# Notebook: a minibinder on a basic, loop-rich face of a histidine kinase

The target was a histidine kinase from Burkholderiales, possibly only one domain of it. Histidine kinases are bacterial signalling proteins that pass on a signal by moving phosphate groups. The site posed a mixed chemical problem: lysines and arginines lay beside greasy and aromatic side chains, and much of the surface was loop, with exposed backbone. A binder there had to offer acids, flat hydrophobic surface and hydrogen-bonding groups, each in the right place.

Every structure and outcome below is a model's prediction, presumably a reasonable guess, and none was measured. Whether any of these designs really binds is unknown.

Target: MPILSRRLFVATLSLAALAAAPAAQANSVATKDEAVAMVKKAIAYAKANGKDKLFDEVNNKAAQFIDRDLYIYVADPAGKVLAHGANAKLVGRDLQTLKDADGKPFVLDIIKIGESNKPGWVEYRWPNPVTKQIDDKVTYVEKHDGVIYCAGVYK

Starting design, 86 residues: MKKIILPFVYVEEEKLDEEKGLEVQERLEKIDQEELAKMSLEEVKEKVKEIAEEVGFDNYKGINVLELDEDGYLEDYIYSENEKLQ

Here is the predicted structure of the unmutated complex.
């Protein structure tokens, strides 16, 4: 057996104890292009209506900002959650200490991309609600008007 | 509520103790989810420390405990560094 890294340390963890879901169609998960489009849609909405209204839409799970497993996450440059489409209870928390399944501090990487003033992607190992396993997730990151917009998809 | 509790133990990239870490993780995966769901996240962290001690794994970098809702989305978490790594 090859020597495992810290990233492989938790690779066998599975959510298999969850209720079995029907077999998903090949198109049931969002794509990278769809993640970029959703972020740009959220930014356009915030430009037209103000950030506070965007945050309310995201936190209330408005249909225009949710598509299958795709949702919007918005943070400030300090890592504080401003809006979260999957769980609005996270709003107000500082997620800088959040680690992925391999111990990667991916929220710090998201902040770093925001500080660069270039859009980018962060890859990490995360529970996938569709497969019920730890899968590779890639999250599109774009800063606009002082806050960081994110939408993630599974590879 | 049918919450899912995922405890992890890990080492820094350059400090591998693969056999002990795998043993701890295997023991964590055998814990009944119903038992874990009755514990606070801090209690789960202490359980991870107990298992690491039993295995003799005292140089782990940290303990990460994720709480997911029944649909598999993040609800809460804790992360704790091993301050006894000295």
């Amino acid at each position: 057996m090859p020597i495992l890294s810290r990233r492989l340390f938790v690779a066998t963890l599975s959510l298999a104890a969850l209720a079995a879901a029907p077999a998903a169609q090949a198109n049931s998960v969002a794509t990278k292009d769809e993640a970029v489009a959703m972020v740009k849609k959220a930014i356009a909405y915030a430009k037209a209506n103000g950030k506070d209204k965007l945050f309310d839409e995201v936190n209330n799970k408005a249909a225009q900002f949710i598509d299958r497993d795709l949702y919007i996450y918005v943070a400030d440059p300090a890592g504080k959650v401003l809006a979260h489409g999957a769980n609005a209870k996270l709003v107000g928390r500082d997620l800088q200490t959040l680690k992925d399944a391999d111990g990667k501090p991916f929220v710090l990487d998201i902040i770093k991309i925001g500080e660069s003033n270039k859009p980018g992607w962060v890859e990490y190992r995360w529970p996938n609600p569709v497969t019920k396993q730890i899968d590779d997730k890639v999250t599109y990151v774009e800063k606009h008007d002082g806050v960081i917009y994110c939408a993630g998809v599974y590879k | 509520m049918k919450k899912i509790i995922l405890p992890f133990v890990y080492v820094e990239e350059e400090k591998l103790d693969e056999e002990k870490g795998l043993e701890v993780q295997e023991r964590l995966e055998k814990i009944d989810q119903e038992e874990l769901a009755k514990m606070s996240l801090e209690e789960v962290k202490e359980k991870v420390k107990e298992i690491a001690e039993e295995v003799g794994f005292d140089n782990y970098k940290g303990i990460n405990v994720l709480e997911l809702d029944e649909d598999g989305y993040l609800e809460d978490y804790i992360y704790s560094e091993n301050e006894k790594l000295q």

In the starting model, binder strand 1 laid F8 against target L13 and A101, V9 against F9, and Y10 against G103. On strand 2, L66 and L68 met target W126 and P127, while N64 hydrogen-bonded to the backbone of K99. Strand 3 brought two acids, E75 to target K89 and D76 to R93, and two tyrosines, Y77 and Y79, to the stretch from R93 to K99. Each trial below was compared with the working design, meaning the best so far.

## Strand 3 and two binder loops

Trial 1 was D76Q, on strand 3. It was a far poorer predicted binder, and the working design stayed as it was. D76 had formed a salt bridge with target R93. Glutamine is polar but uncharged, so it could not replace that bridge, which probably contributed to the loss. The model no longer placed the variant on the target with any confidence.

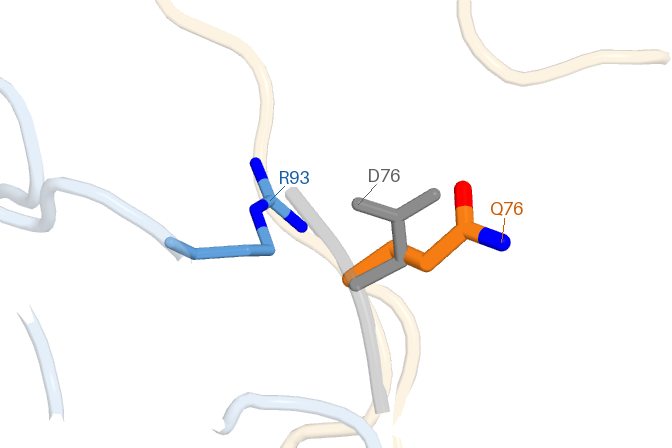
Close-up of D76Q laid onto the earlier design's pose, with the old side chain gray, the new one orange and target R93 blue. In every panel, a dashed line is a polar contact in that particular model; some don't hold up in repeat predictions, and the text doesn't count them.

Trial 2 was E13Y, in the loop after strand 1. This too came out as a far poorer predicted binder and was dropped. E13 had made no lasting contact with the target, so no lost interaction accounts for the result. Tyrosine swapped a small charged side chain for a bulky aromatic one, and again no trustworthy placement was predicted. The contacts leave the cause open.

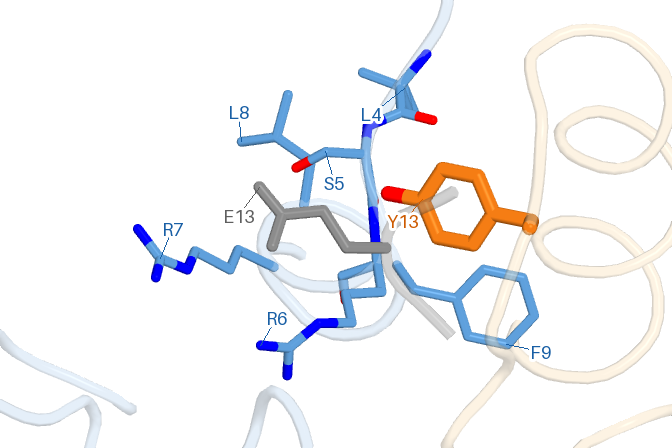
Close-up of E13Y laid onto the earlier design's pose, with target residues L4 to F9 drawn.

Trial 3 was F57Y, in a loop ahead of strand 2. The variant was predicted to be a far poorer binder, and the working design was kept. F57 had only grazed target F9. The edit kept the aromatic ring and added one hydroxyl, a small change for so large a drop. With no reliable pose for the variant, the contacts do not explain it.

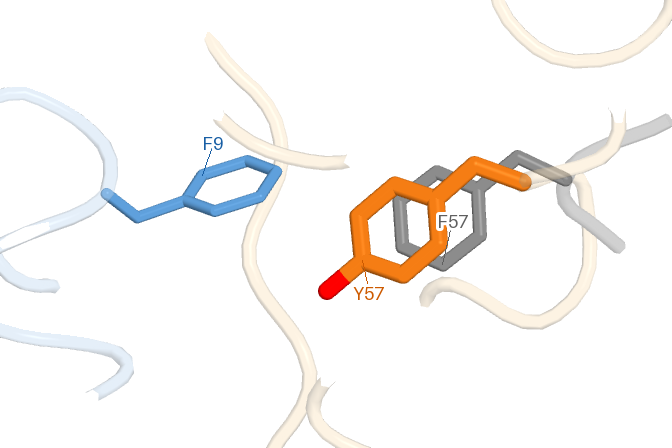
Close-up of F57Y laid onto the earlier design's pose, with target F9 drawn.

## Strand 1, helix 3 and strand 2

Trial 4 was Y10R, on strand 1. It made a far poorer predicted binder and was not kept. Y10 had rested its side chain against target G103, near K99. Arginine gave up the aromatic ring and brought a positive charge to a surface already rich in them, a likely reason for the failure. Here as well, the model offered no dependable pose.

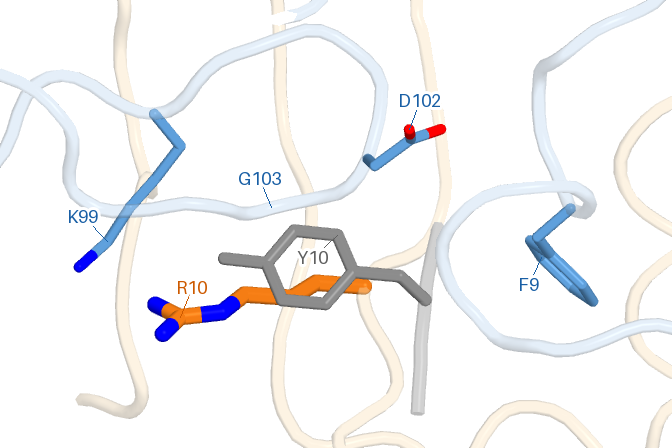
Close-up of Y10R laid onto the earlier design's pose, with target F9, K99, D102 and G103 drawn.

Trial 5 was A52L, on helix 3. The result was a better predicted binder, and L52 entered the working design. Neither alanine nor leucine touched the target in a lasting way. The one recorded gain lay elsewhere, where binder L66 now also met target P127. Leucine is larger and greasier than alanine, so any benefit may have come indirectly, through the binder's own packing, but the contacts do not settle this.

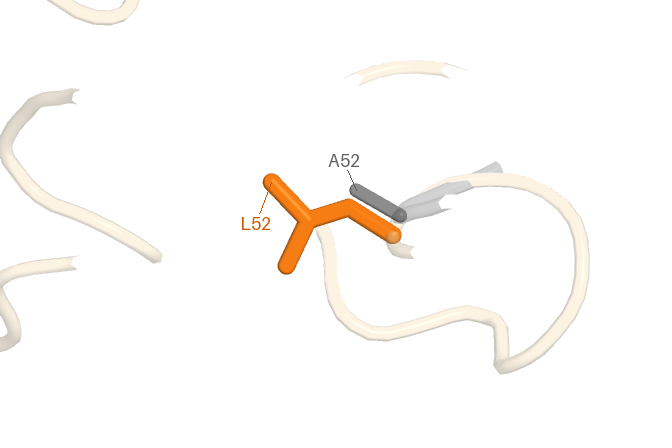
Close-up of A52L, with no target residue close enough to be drawn.

Trial 6 was N64Q, on strand 2. It was a better predicted binder than the L52 design, so Q64 joined the working design. N64 had hydrogen-bonded through its side chain to the backbone of target K99. Q64 kept that bond and also lay against K99 itself. Glutamine has the same amide group on a longer side chain, which probably allowed both. The gain came despite two losses, L66 against P127 and L74 against L98.

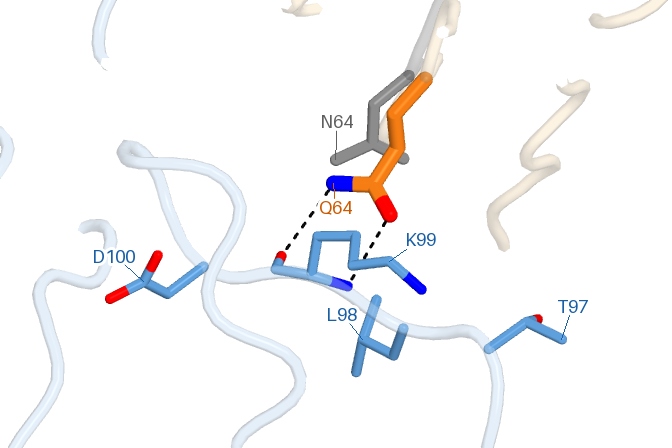
Close-up of N64Q, with target T97, L98, K99 and D100 drawn.

## Strands 3 and 1

Trial 7 was E75V, on strand 3. As a predicted binder it was about equal to the working design, which did not change. E75 had paired with target K89 through a salt bridge and close packing. V75 lost both and only brushed N87 and L90. Valine cannot carry the charge, yet the prediction hardly moved, so this bridge seems to have counted for much less than its chemistry suggests.

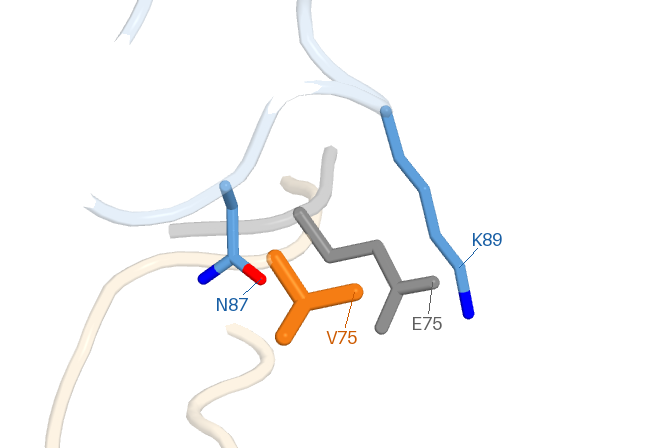
Close-up of E75V, with target N87 and K89 drawn.

Trial 8 was I4V, near the start of strand 1. It ranked level with the working design, and I4 was retained. I4 had met target L18 in the starting model but held no lasting contact by this stage. V4 came only faintly near S14. Valine is slightly smaller and just as greasy, a mild swap at a spot with little to lose.

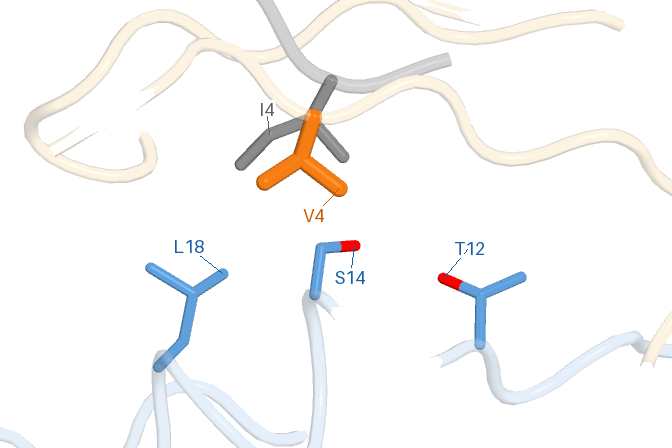
Close-up of I4V, with target T12, S14 and L18 drawn.

## Binder loop residues 58 and 13

Trial 9 was D58E, in the loop beside F57. The predicted binding was about the same, and D58 stayed. Neither acid reached the target, and the edit kept the negative charge while lengthening the side chain. Elsewhere, a salt bridge between binder E13 and target R6, present in the working design, disappeared without a visible cost.

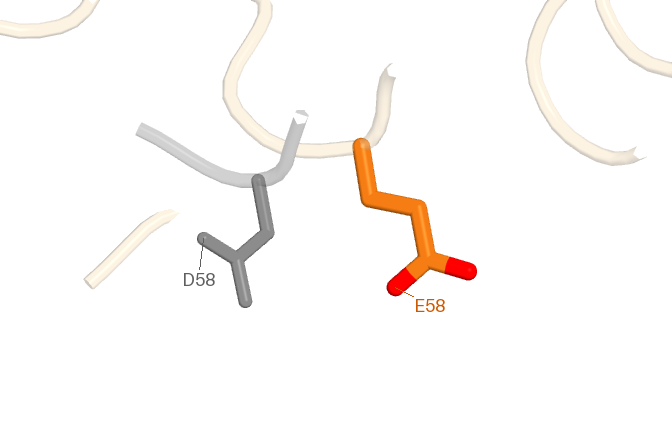
Close-up of D58E, with no target residue close enough to be drawn.

Trial 10 was E13K, which reversed the charge at that same E13. The variant was neither a better nor a poorer predicted binder to any clear degree, and E13 remained. E13 had packed against R6 as well as forming the salt bridge. K13 held neither contact, as expected for two positive side chains. The flat outcome suggests that the bridge to R6 was dispensable. The earlier failure of tyrosine here, in the starting design, therefore cannot be put down to a lost charge pair.

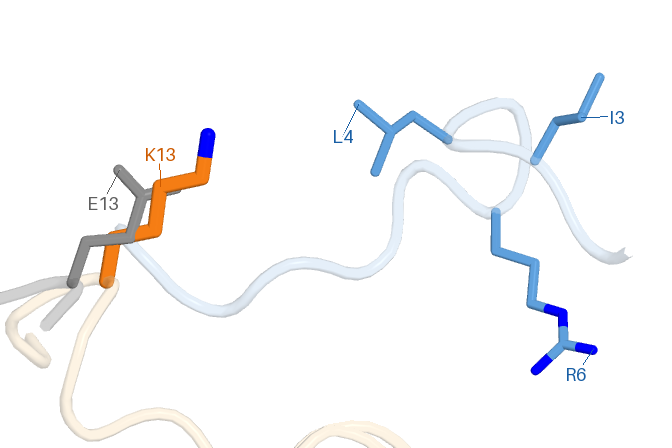
Close-up of E13K, with target I3, L4 and R6 drawn.

## Strands 1 and 3 around target K99

Trial 11 was Y10R once more, now in the design carrying L52 and Q64. It was a far poorer predicted binder, and Y10 was kept. By this stage Y10 touched target K99, D102 and G103, and its side chain hydrogen-bonded to the backbone of D100. R10 kept only the contact with K99, where two positive charges would be expected to repel. Y79 also lost K99, and E13 lost R6, while binder V11 gained a contact with target L8. This time there was a pose to read, and it showed much of the strand 1 contact gone.

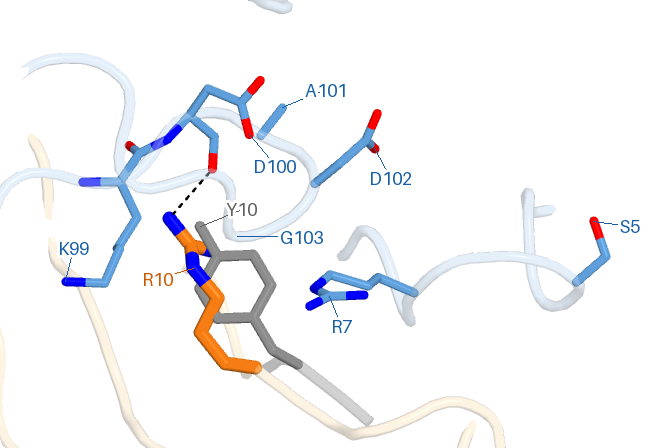
Close-up of Y10R in the later design, with target S5, R7 and K99 to G103 drawn.

Trial 12 was Y79F, on strand 3. It scarcely altered the predicted binding, and Y79 stayed in place. Y79 had lain against target T97 and K99. F79 gave up T97 but held K99, which suggests that the ring mattered more than the hydroxyl. Binder Q33 picked up a hydrogen bond to target S14, while K61 came near R7, a pairing of like charges.

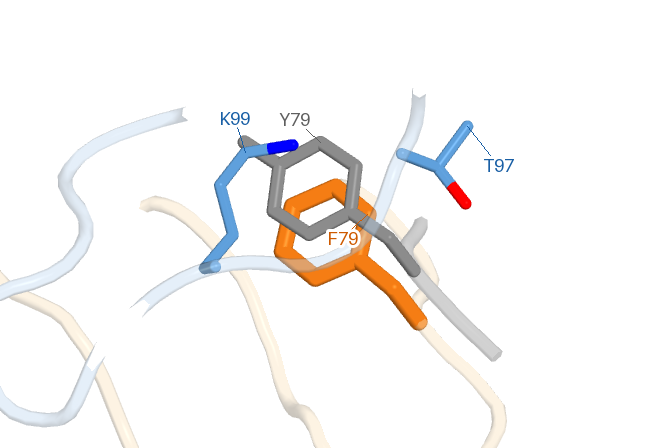
Close-up of Y79F, with target T97 and K99 drawn.

## The strand 2 to strand 3 loop and helix 1

Trial 13 was E70D, in the loop between strands 2 and 3. Its predicted binding matched that of the working design, which kept E70. Both acids made only a glancing contact with target K132. The charge was preserved and the side chain shortened, so little was at stake. The E13 bridge to R6 vanished here too, again with no clear effect.

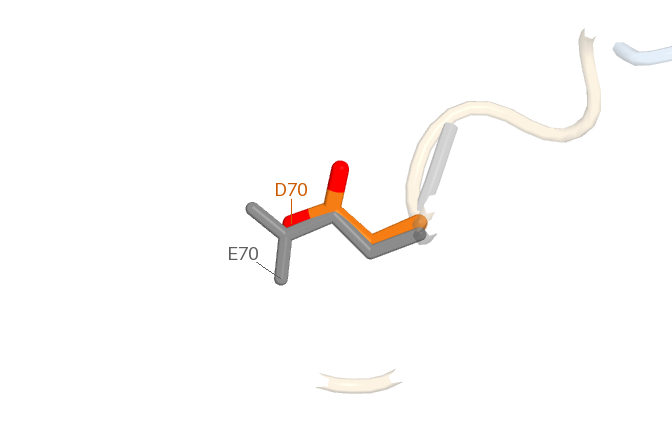
Close-up of E70D, with no target residue close enough to be drawn.

Trial 14 was L28Y, on helix 1. It was on a par with the working design as a predicted binder, and L28 was kept. L28 had made slight contact with target A11, and Y28 made none that lasted. Binder L6 gained a contact with P127. The larger aromatic side chain found no partner of its own, which fits the lack of improvement.

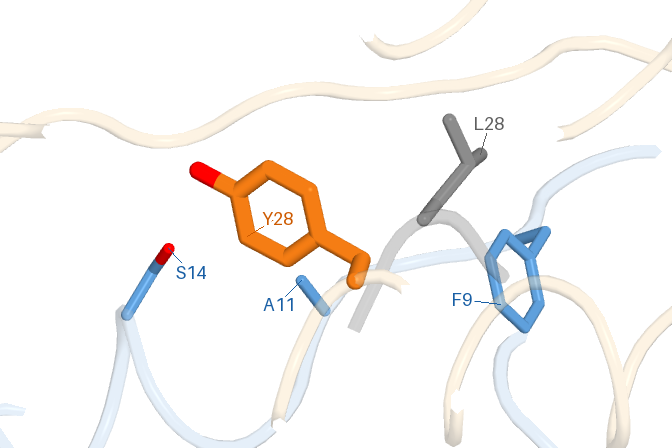
Close-up of L28Y, with target F9, A11 and S14 drawn.

Trial 15 was E18Q, also on helix 1. The prediction was about the same, and E18 remained. Neither side chain held on to the target, so removing the negative charge cost no recorded contact.

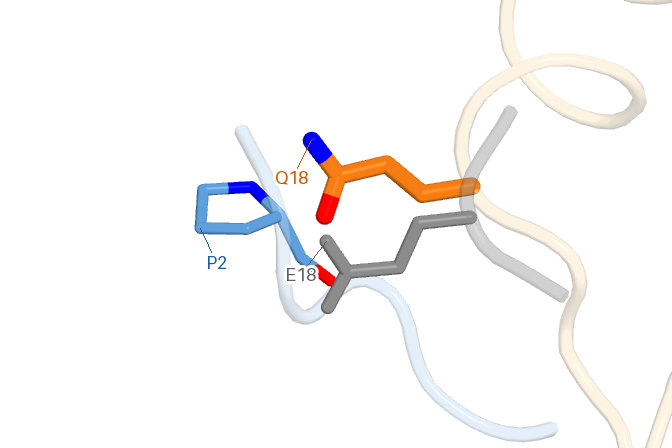
Close-up of E18Q, with target P2 drawn.

## The final design

The best design overall was the one carrying A52L/N64Q. Together, the two edits made it a far better predicted binder than the start, and its interface was modelled with confidence.

Final design: MKKIILPFVYVEEEKLDEEKGLEVQERLEKIDQEELAKMSLEEVKEKVKEILEEVGFDNYKGIQVLELDEDGYLEDYIYSENEKLQ

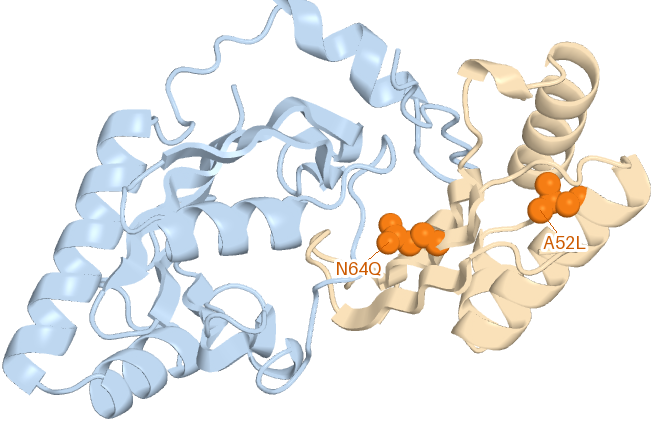
The whole final complex, with the target pale blue, the binder pale orange and the side chains that differ from the start shown as orange spheres.

## What this target wants from a binder

The predictions favor an aromatic side chain at binder position 10, where tyrosine met K99, D102 and G103 and bonded to the backbone of D100. Arginine failed there in two different designs, so added positive charge is best avoided. Position 64 favors a long, polar, uncharged side chain: glutamine kept asparagine's bond to the backbone of K99 and added contact with the lysine.

An acid at position 76, facing R93, looks important, though only glutamine was tried against it. Acids are not equally valuable everywhere on this basic surface. E75 could lose its bridge to K89, and E13 its bridge to R6, with little predicted change. At position 79 an aromatic ring appears to be enough, with or without the hydroxyl.

Some lessons remain uncertain. Leucine at position 52 helped without touching the target, so positions behind the interface deserve attention. Tyrosine did badly at positions 13 and 57 in the starting design, for reasons the contacts do not show. The final model also relied on F8, V9, L66, L68, Y73, L74 and Y77, a largely greasy and aromatic set. None of these was varied, so their importance is inferred from contacts alone.